# Substitutions in a nanobody against a YCII-related domain

A tyrosine on one of the target's helices stood out at this site, a large aromatic ring in a stretch otherwise rich in charged side chains and alanines. The target was a YCII-related domain-containing protein from Actinomycetes, possibly just one domain of it, and the binder was a 112-residue nanobody. All structures and changes in binding described here came from computation, with nothing measured.

Target sequence: MSHFAVELVYGPDRARLEEVRPAHREYAKRLAEEGVLLAGGPWADDSGAMLVYSATDVDELRGVLDADPYTPAGVIEKVTIREWTPRTGQWL

Starting nanobody: EVQLVESGGGLVQAGGSLRLSCVASGITVSTAVMAWYRQPPGNERDWVATIYKSITIYADSVKGRFTVSRDNAKNTLYLQMNSLEPEDTATYYCWDIRNNIWGQGTLVTVSS

In silico complex, binder last:
Amino acid sequence: MSHFAVELVYGPDRARLEEVRPAHREYAKRLAEEGVLLAGGPWADDSGAMLVYSATDVDELRGVLDADPYTPAGVIEKVTIREWTPRTGQWL
Amino acid sequence: EVQLVESGGGLVQAGGSLRLSCVASGITVSTAVMAWYRQPPGNERDWVATIYKSITIYADSVKGRFTVSRDNAKNTLYLQMNSLEPEDTATYYCWDIRNNIWGQGTLVTVSS
Repeated sequence: MSHFAVELVYGPDRARLEEVRPAHREYAKRLAEEGVLLAGGPWADDSGAMLVYSATDVDELRGVLDADPYTPAGVIEKVTIREWTPRTGQWL
Repeated sequence: EVQLVESGGGLVQAGGSLRLSCVASGITVSTAVMAWYRQPPGNERDWVATIYKSITIYADSVKGRFTVSRDNAKNTLYLQMNSLEPEDTATYYCWDIRNNIWGQGTLVTVSS
């Protein structure tokens, strides 16, 4: 299993973002229950989000991101993915 | 070549049910990231549901009424629509998200 840091930048359609947010939160909850999403949440100014995922490789992670309701709804302007090695923290 | 063909649309009365099919070729439905969208007359396409592996997620407007499923032997994605309302009237599309391939759509008309 590898770990990935993901940053999302939200697009300009705030109304659609808010419409889809409940579905996104349900998806995130399901991923957390399965051990796929380790942490996640929006920035304080709600311009995007930071999330940490566990997946076998980047191809599996892209499938997980593509299935996020935000993605097909077209509300994400940019996705940045970086493989990450968790070293220190209370939940490691 | 990836192709998606929707079928099963038609005229149905409010409160009724309908099952849409999306037959895929050139991809394996069981491992693909797929979605259902709908386009009401004169409006933009709206997200309905997404399926990936064991996870299905629905738009709030259809949750509890619509169910997505697969038949892997037929390489087919289904949308079971129950308790239909006039607001569900739209052309329904399946979408292979990763390859950005859409079907041609199937029209559902719900009469009151």

Numbering runs sequentially along each chain, without an antibody numbering scheme. In the starting model, the nanobody's CDR2 lay across the target's Tyr27 and the helical patch of Gly63, Val64 and Ala67. CDR3 reached the target's Asp59, Asp66 and Pro72. The framework took part too, with Trp47 against the target's Ala23 and Pro69, and Tyr37 hydrogen-bonded to the backbone of its Pro72. Each mutant was compared with its parent, the best design up to that point.

## T50Y

Binding by the T50Y mutant was predicted to trail that of the parent. Thr50, in the nanobody's CDR2, had packed against the target's Ala67, whereas the tyrosine mutant could not be placed on the target with confidence. An alanine lets a partner come close to its helix, so a large ring may have had too little room. The starting design remained the parent.

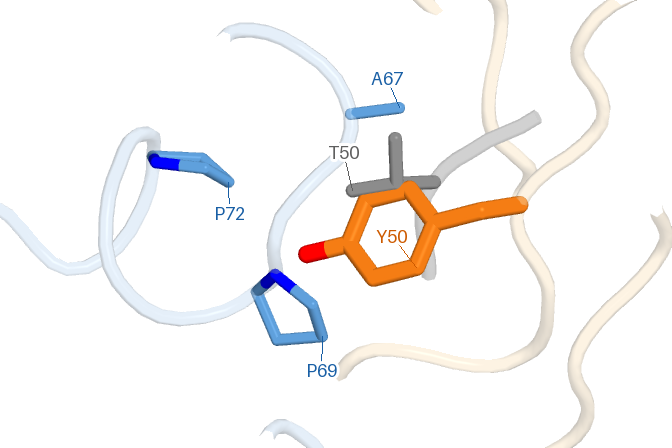
T50Y near the target's Ala67, Pro69 and Pro72, with the old side chain in gray, the new one in orange and target residues in blue. These views use one predicted model apiece and draw its polar contacts as dashes; the text goes by what most predictions agree on, which may be fewer bonds.

## I55S

I55S was computed to be unfavorable for binding and was dropped. Ile55 in CDR2 had rested on the target's Tyr27, and the serine version gave no reliable model of the complex. Serine is short and polar, so it presumably offered the aromatic ring much less nonpolar surface.

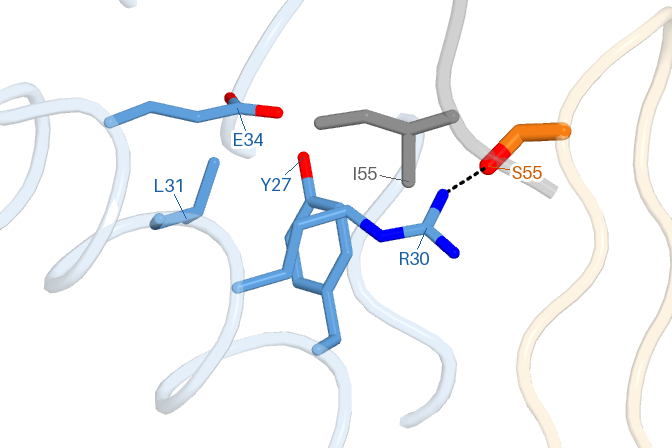
I55S beside the target's Tyr27, Arg30, Leu31 and Glu34.

## Y52L, I57W and I97N

Swapping in Y52L, I57W and I97N left the nanobody a weaker predicted binder. In the parent's CDR2, Tyr52 covered the target's Gly63, Val64 and Ala67, while Ile57 touched its Ala23, Glu26, Tyr27 and Pro69. Ile97 in CDR3 lay against the target's Asp66 and Pro72.

The mutant's placement was uncertain. Losing a ring, adding bulk or making a nonpolar contact polar could each have hurt, and their effects could not be separated. None was kept.

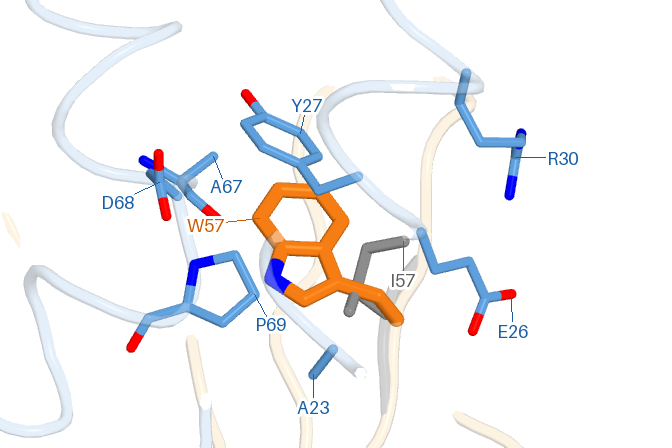
I57W laid onto the parent's pose, near the target's Ala23, Glu26, Tyr27 and Pro69.

## T50D

T50D: a worse binder in the prediction, and the parent stayed. No dependable pose emerged to replace the one with Thr50 on the target's Ala67. Aspartate is close to threonine in size, but it brings a charge to a nonpolar contact. Together with T50Y, this suggested that the position suited something both compact and uncharged.

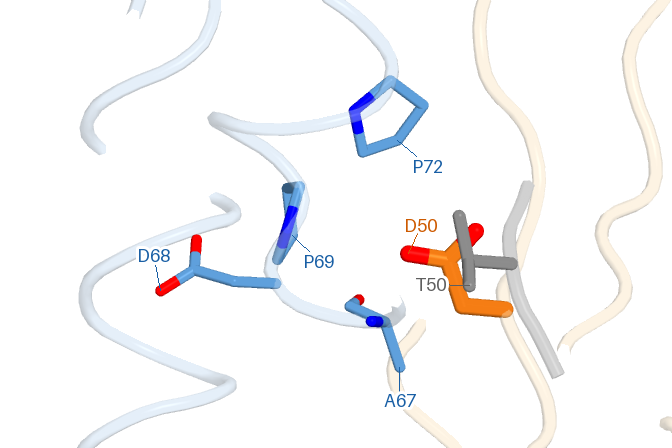
T50D with the target's Ala67, Asp68, Pro69 and Pro72.

## Y52E

For the Y52E mutant, predicted binding deteriorated, so it was set aside. The nanobody's Tyr52 had lain over the target's Gly63, Val64 and Ala67, and with glutamate the binding mode was unresolved. A glycine leaves a flat spot on a helix that a ring can cover well. A carboxylate would probably pay to shed its water there and gain little in return.

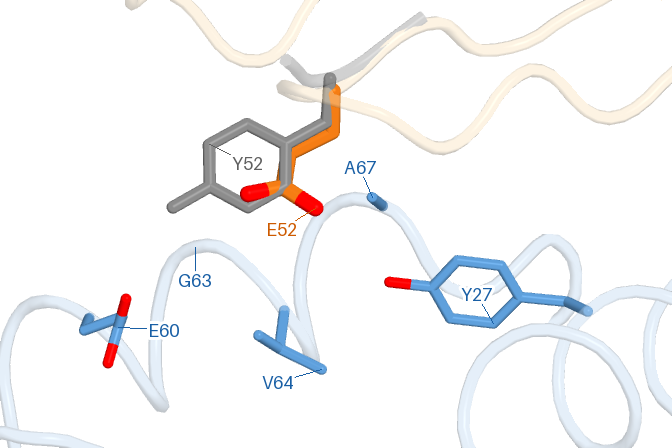
Y52E superimposed on the parent's pose, by the target's Glu60, Gly63, Val64 and Ala67.

## V33H

Modelled binding by the V33H mutant fell below the parent's, and valine was retained. Val33 in CDR1 had sat against the target's Gly63, Asp66 and Ala67. The histidine mutant had no trustworthy pose, but a larger, more polar side chain was plausibly a poor fit so close to the helix.

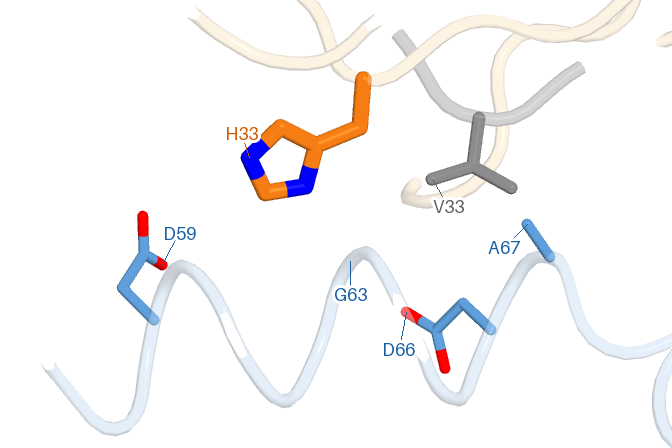
V33H near the target's Asp59, Gly63, Asp66 and Ala67.

## Y52W, I97Y and R98K

Y52W, I97Y and R98K were together predicted to be unfavorable and were discarded. Besides the packing of Tyr52 and Ile97, this set altered a polar anchor in CDR3. Arg98 had formed a salt bridge with the target's Asp66 and a hydrogen bond to the backbone of its Asp59.

Lysine keeps the charge but lacks arginine's broad spread of hydrogen-bond donors, and both new rings needed extra space. With no well-defined complex, the loss could not be assigned to any one substitution.

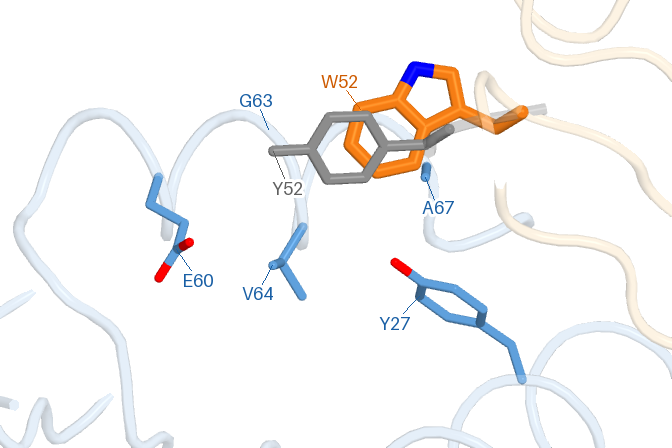
Y52W with the target's Tyr27, Gly63, Val64 and Ala67.

## I57Y

Swapping in I57Y was expected to weaken binding, and the parent was unchanged. The nanobody's Ile57 had fitted among the target's Ala23, Glu26, Tyr27 and Pro69, while the tyrosine mutant found no convincing placement. Crowding was a reasonable guess, consistent with the earlier mutant that carried tryptophan here.

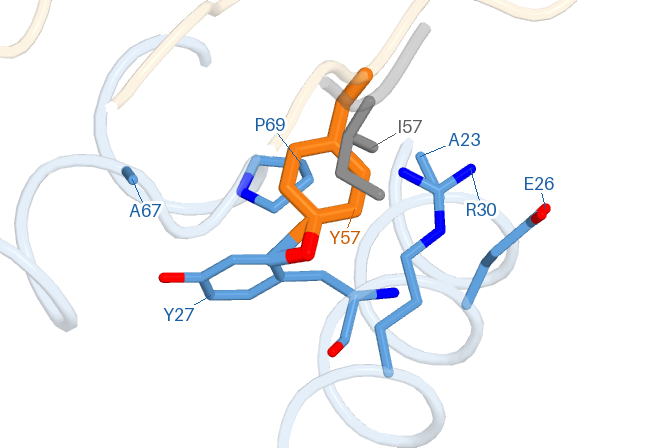
I57Y among the target's Ala23, Glu26, Tyr27, Arg30 and Pro69.

## V33K, Y52R and Y58E

V33K, Y52R and Y58E: a poorer predicted binder, which was not carried forward. The nanobody's Val33 and Tyr52 had shared the target's Gly63 and Ala67, while its Tyr58, in CDR2, had made no lasting contact. How the mutant would sit was unclear. Long, charged side chains may have suited that nonpolar patch badly despite the acidic residues nearby, though no substitution was isolated.

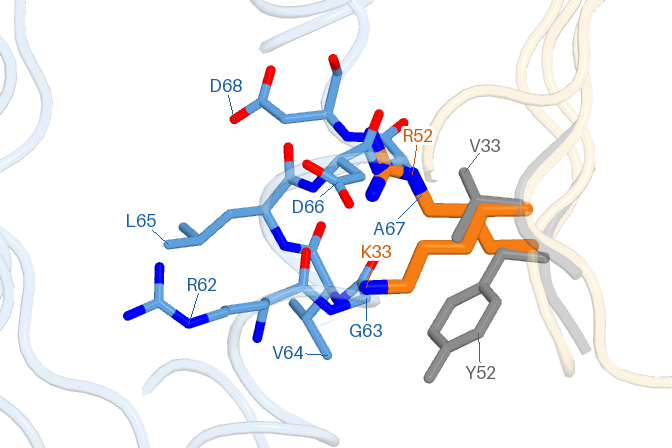
Y52R and V33K laid onto the parent's pose, along the target's Gly63, Val64, Asp66 and Ala67.

## Y52K, S54D and R98Q

For the mutant with Y52K, S54D and R98Q, computed binding declined, and all three were dropped. The nanobody lost the ring at position 52 and the charge that had paired Arg98 with the target's Asp66. Ser54 in CDR2 had only grazed the target's Glu34, so an aspartate there might also have been repelled. The model was too uncertain to tell these possibilities apart.

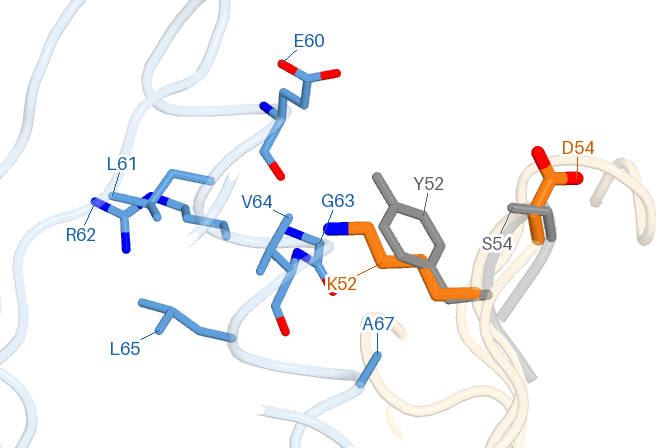
Y52K and S54D overlaid on the parent's pose, with the target's Glu60, Gly63, Val64 and Ala67.

## R98H

Binding by the R98H mutant was predicted to lag behind the parent's, so arginine stayed. The mutant yielded no firm pose. Histidine is shorter and mostly neutral at physiological pH, so it probably could not reproduce the links from the nanobody's Arg98 to the target's Asp66 and Asp59 backbone.

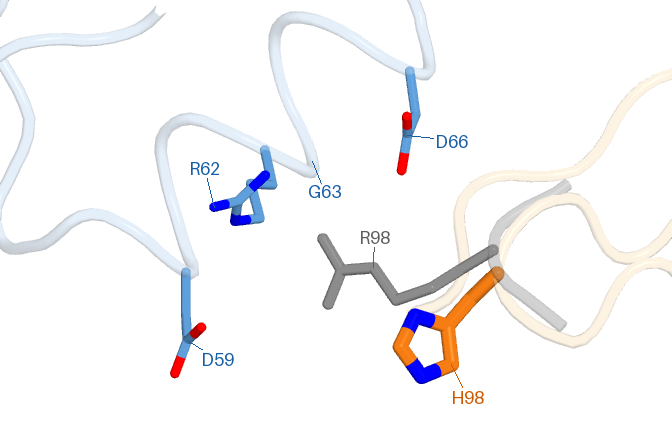
R98H placed on the parent's pose, near the target's Asp59, Arg62, Gly63 and Asp66.

## I55W

I55W was predicted to be strongly favorable for binding. Where the nanobody's Ile55 had touched only the target's Tyr27, tryptophan also packed against Leu31, Glu34, Val36 and Val64 and hydrogen-bonded to Glu34. Elsewhere, the nanobody's Ile57 lost contact with the target's Glu26.

The indole appeared to fill a largely nonpolar recess between two helices, and its NH suited the glutamate at the edge. That also fitted the poor showing of serine. This mutant became the parent.

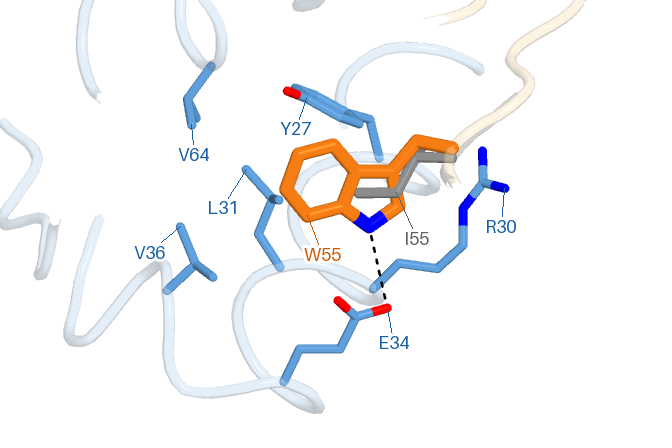
I55W with the target's Tyr27, Leu31, Glu34, Val36 and Val64.

## Y52H

Swapping in Y52H made the nanobody a much weaker predicted binder, and Tyr52 was kept. The contacts with the target's Gly63, Val64 and Ala67 gave way to an ill-defined pose. Histidine is flat too, but smaller and more polar, which suggested that a ring alone was not enough for this patch.

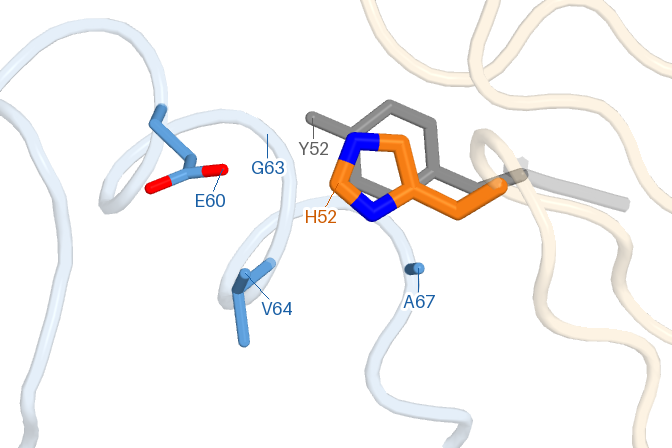
Y52H by the target's Glu60, Gly63, Val64 and Ala67.

## Y52F, W55I and I57S

Y52F, W55I and I57S: a better binder in the prediction, and the new parent. The nanobody's Phe52 covered the same target residues as tyrosine had, so the hydroxyl seemed dispensable. Ile55 touched the target's Tyr27 and Arg30 but gave up the wider reach of tryptophan. Ser57 just brushed the target's Tyr27, Ala67 and Pro69, where isoleucine had packed on Tyr27 and Pro69.

These thinner contacts did not explain the gain, and this mutant alone could not show which substitution produced it.

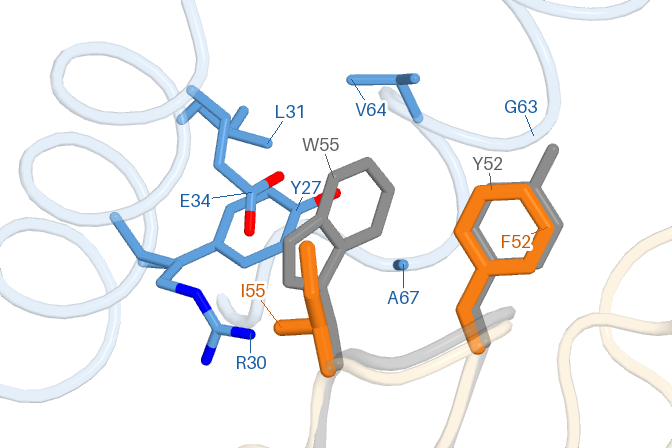
W55I and Y52F with the target's Tyr27, Arg30, Leu31, Glu34, Gly63, Val64 and Ala67.

## I55W with Phe52 and Ser57

For the I55W mutant of this parent, predicted binding improved. In place of isoleucine's contacts with the target's Tyr27 and Arg30, tryptophan again reached Tyr27, Leu31, Glu34, Val36 and Val64, with the hydrogen bond to Glu34. The nanobody's Ser57 also settled against the target's Pro69.

Tryptophan had now helped in both backgrounds, so the preceding gain had probably come in spite of its removal. The substitution was carried forward.

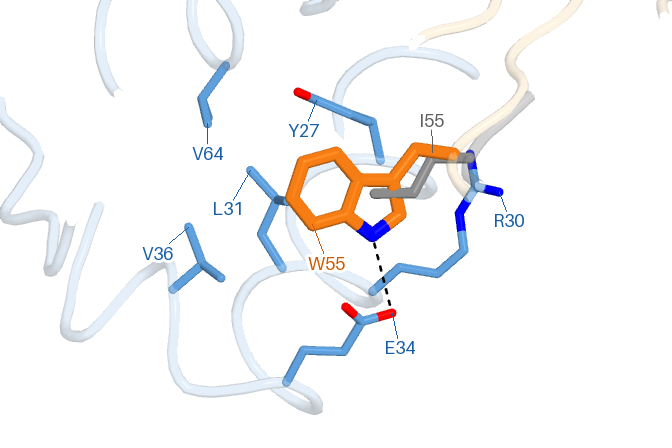
I55W beside the target's Tyr27, Arg30, Leu31, Glu34, Val36 and Val64.

## S57I

Modelled binding by the S57I mutant fell far short of the parent's, and serine stayed. In the parent, Ser57 hydrogen-bonded to the target's Arg30 as well as touching Pro69. Isoleucine packed on the target's Tyr27 and Pro69 but could not make that bond.

This isolated position 57 and suggested that serine had contributed to the triple mutant's gain. A small polar side chain seemed to suit the spot better than added bulk, in line with the tyrosine and tryptophan mutants.

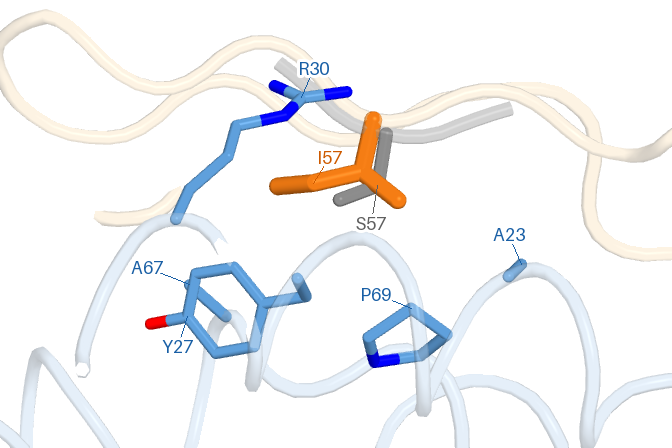
S57I among the target's Ala23, Tyr27, Arg30, Ala67 and Pro69.

## T56V

T56V was computed to be about neutral for binding, and the parent was retained. Thr56 in CDR2 hydrogen-bonded to the target's Arg30 through its backbone, and valine did the same. Exchanging a hydroxyl for a methyl group kept the branched shape, which probably left that bond undisturbed.

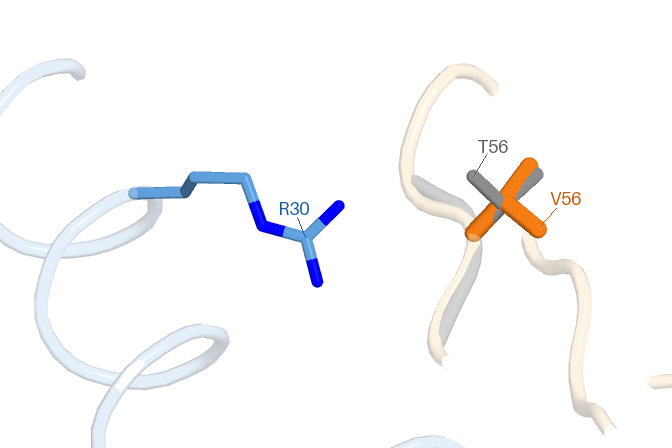
T56V next to the target's Arg30.

## The resulting design

The best design carried Y52F, I55W and I57S. It was predicted to bind far better than the starting nanobody, with a confidently modelled interface.

Final nanobody: EVQLVESGGGLVQAGGSLRLSCVASGITVSTAVMAWYRQPPGNERDWVATIFKSWTSYADSVKGRFTVSRDNAKNTLYLQMNSLEPEDTATYYCWDIRNNIWGQGTLVTVSS

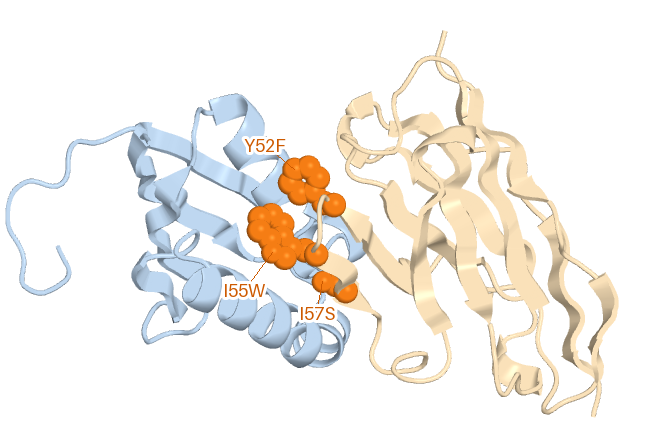
The whole final complex, with the target in pale blue, the nanobody in pale orange and the side chains that differ from the start as orange spheres.

## What the predictions favored

The clearest preferences lay in the nanobody's CDR2. The predictions favored tryptophan at 55, in the recess formed by the target's Tyr27, Leu31, Glu34, Val36 and Val64. They favored serine at 57, bonding to the target's Arg30, and a six-membered aromatic ring at 52 over its Gly63, Val64 and Ala67. Phenylalanine and tyrosine both served there, but were never compared directly as a single substitution. Position 56 worked through its backbone and accepted valine.

Around these, the models favored keeping the nanobody's compact Val33 and Thr50 against the target's Ala67, and its Arg98 paired with the target's Asp66. The nanobody's Tyr37, Trp47, Trp95 and Ile97 met the target's Pro72, while its Lys53 and Lys63 formed salt bridges with the target's Glu60 and Glu26, respectively. None of that last group was tested individually.

The substitutions to avoid, by these predictions, were bulk or charge at 50, histidine at 33 or 98, charged or polar replacements for the ring at 52, a small polar residue at 55, and large hydrophobic side chains at 57.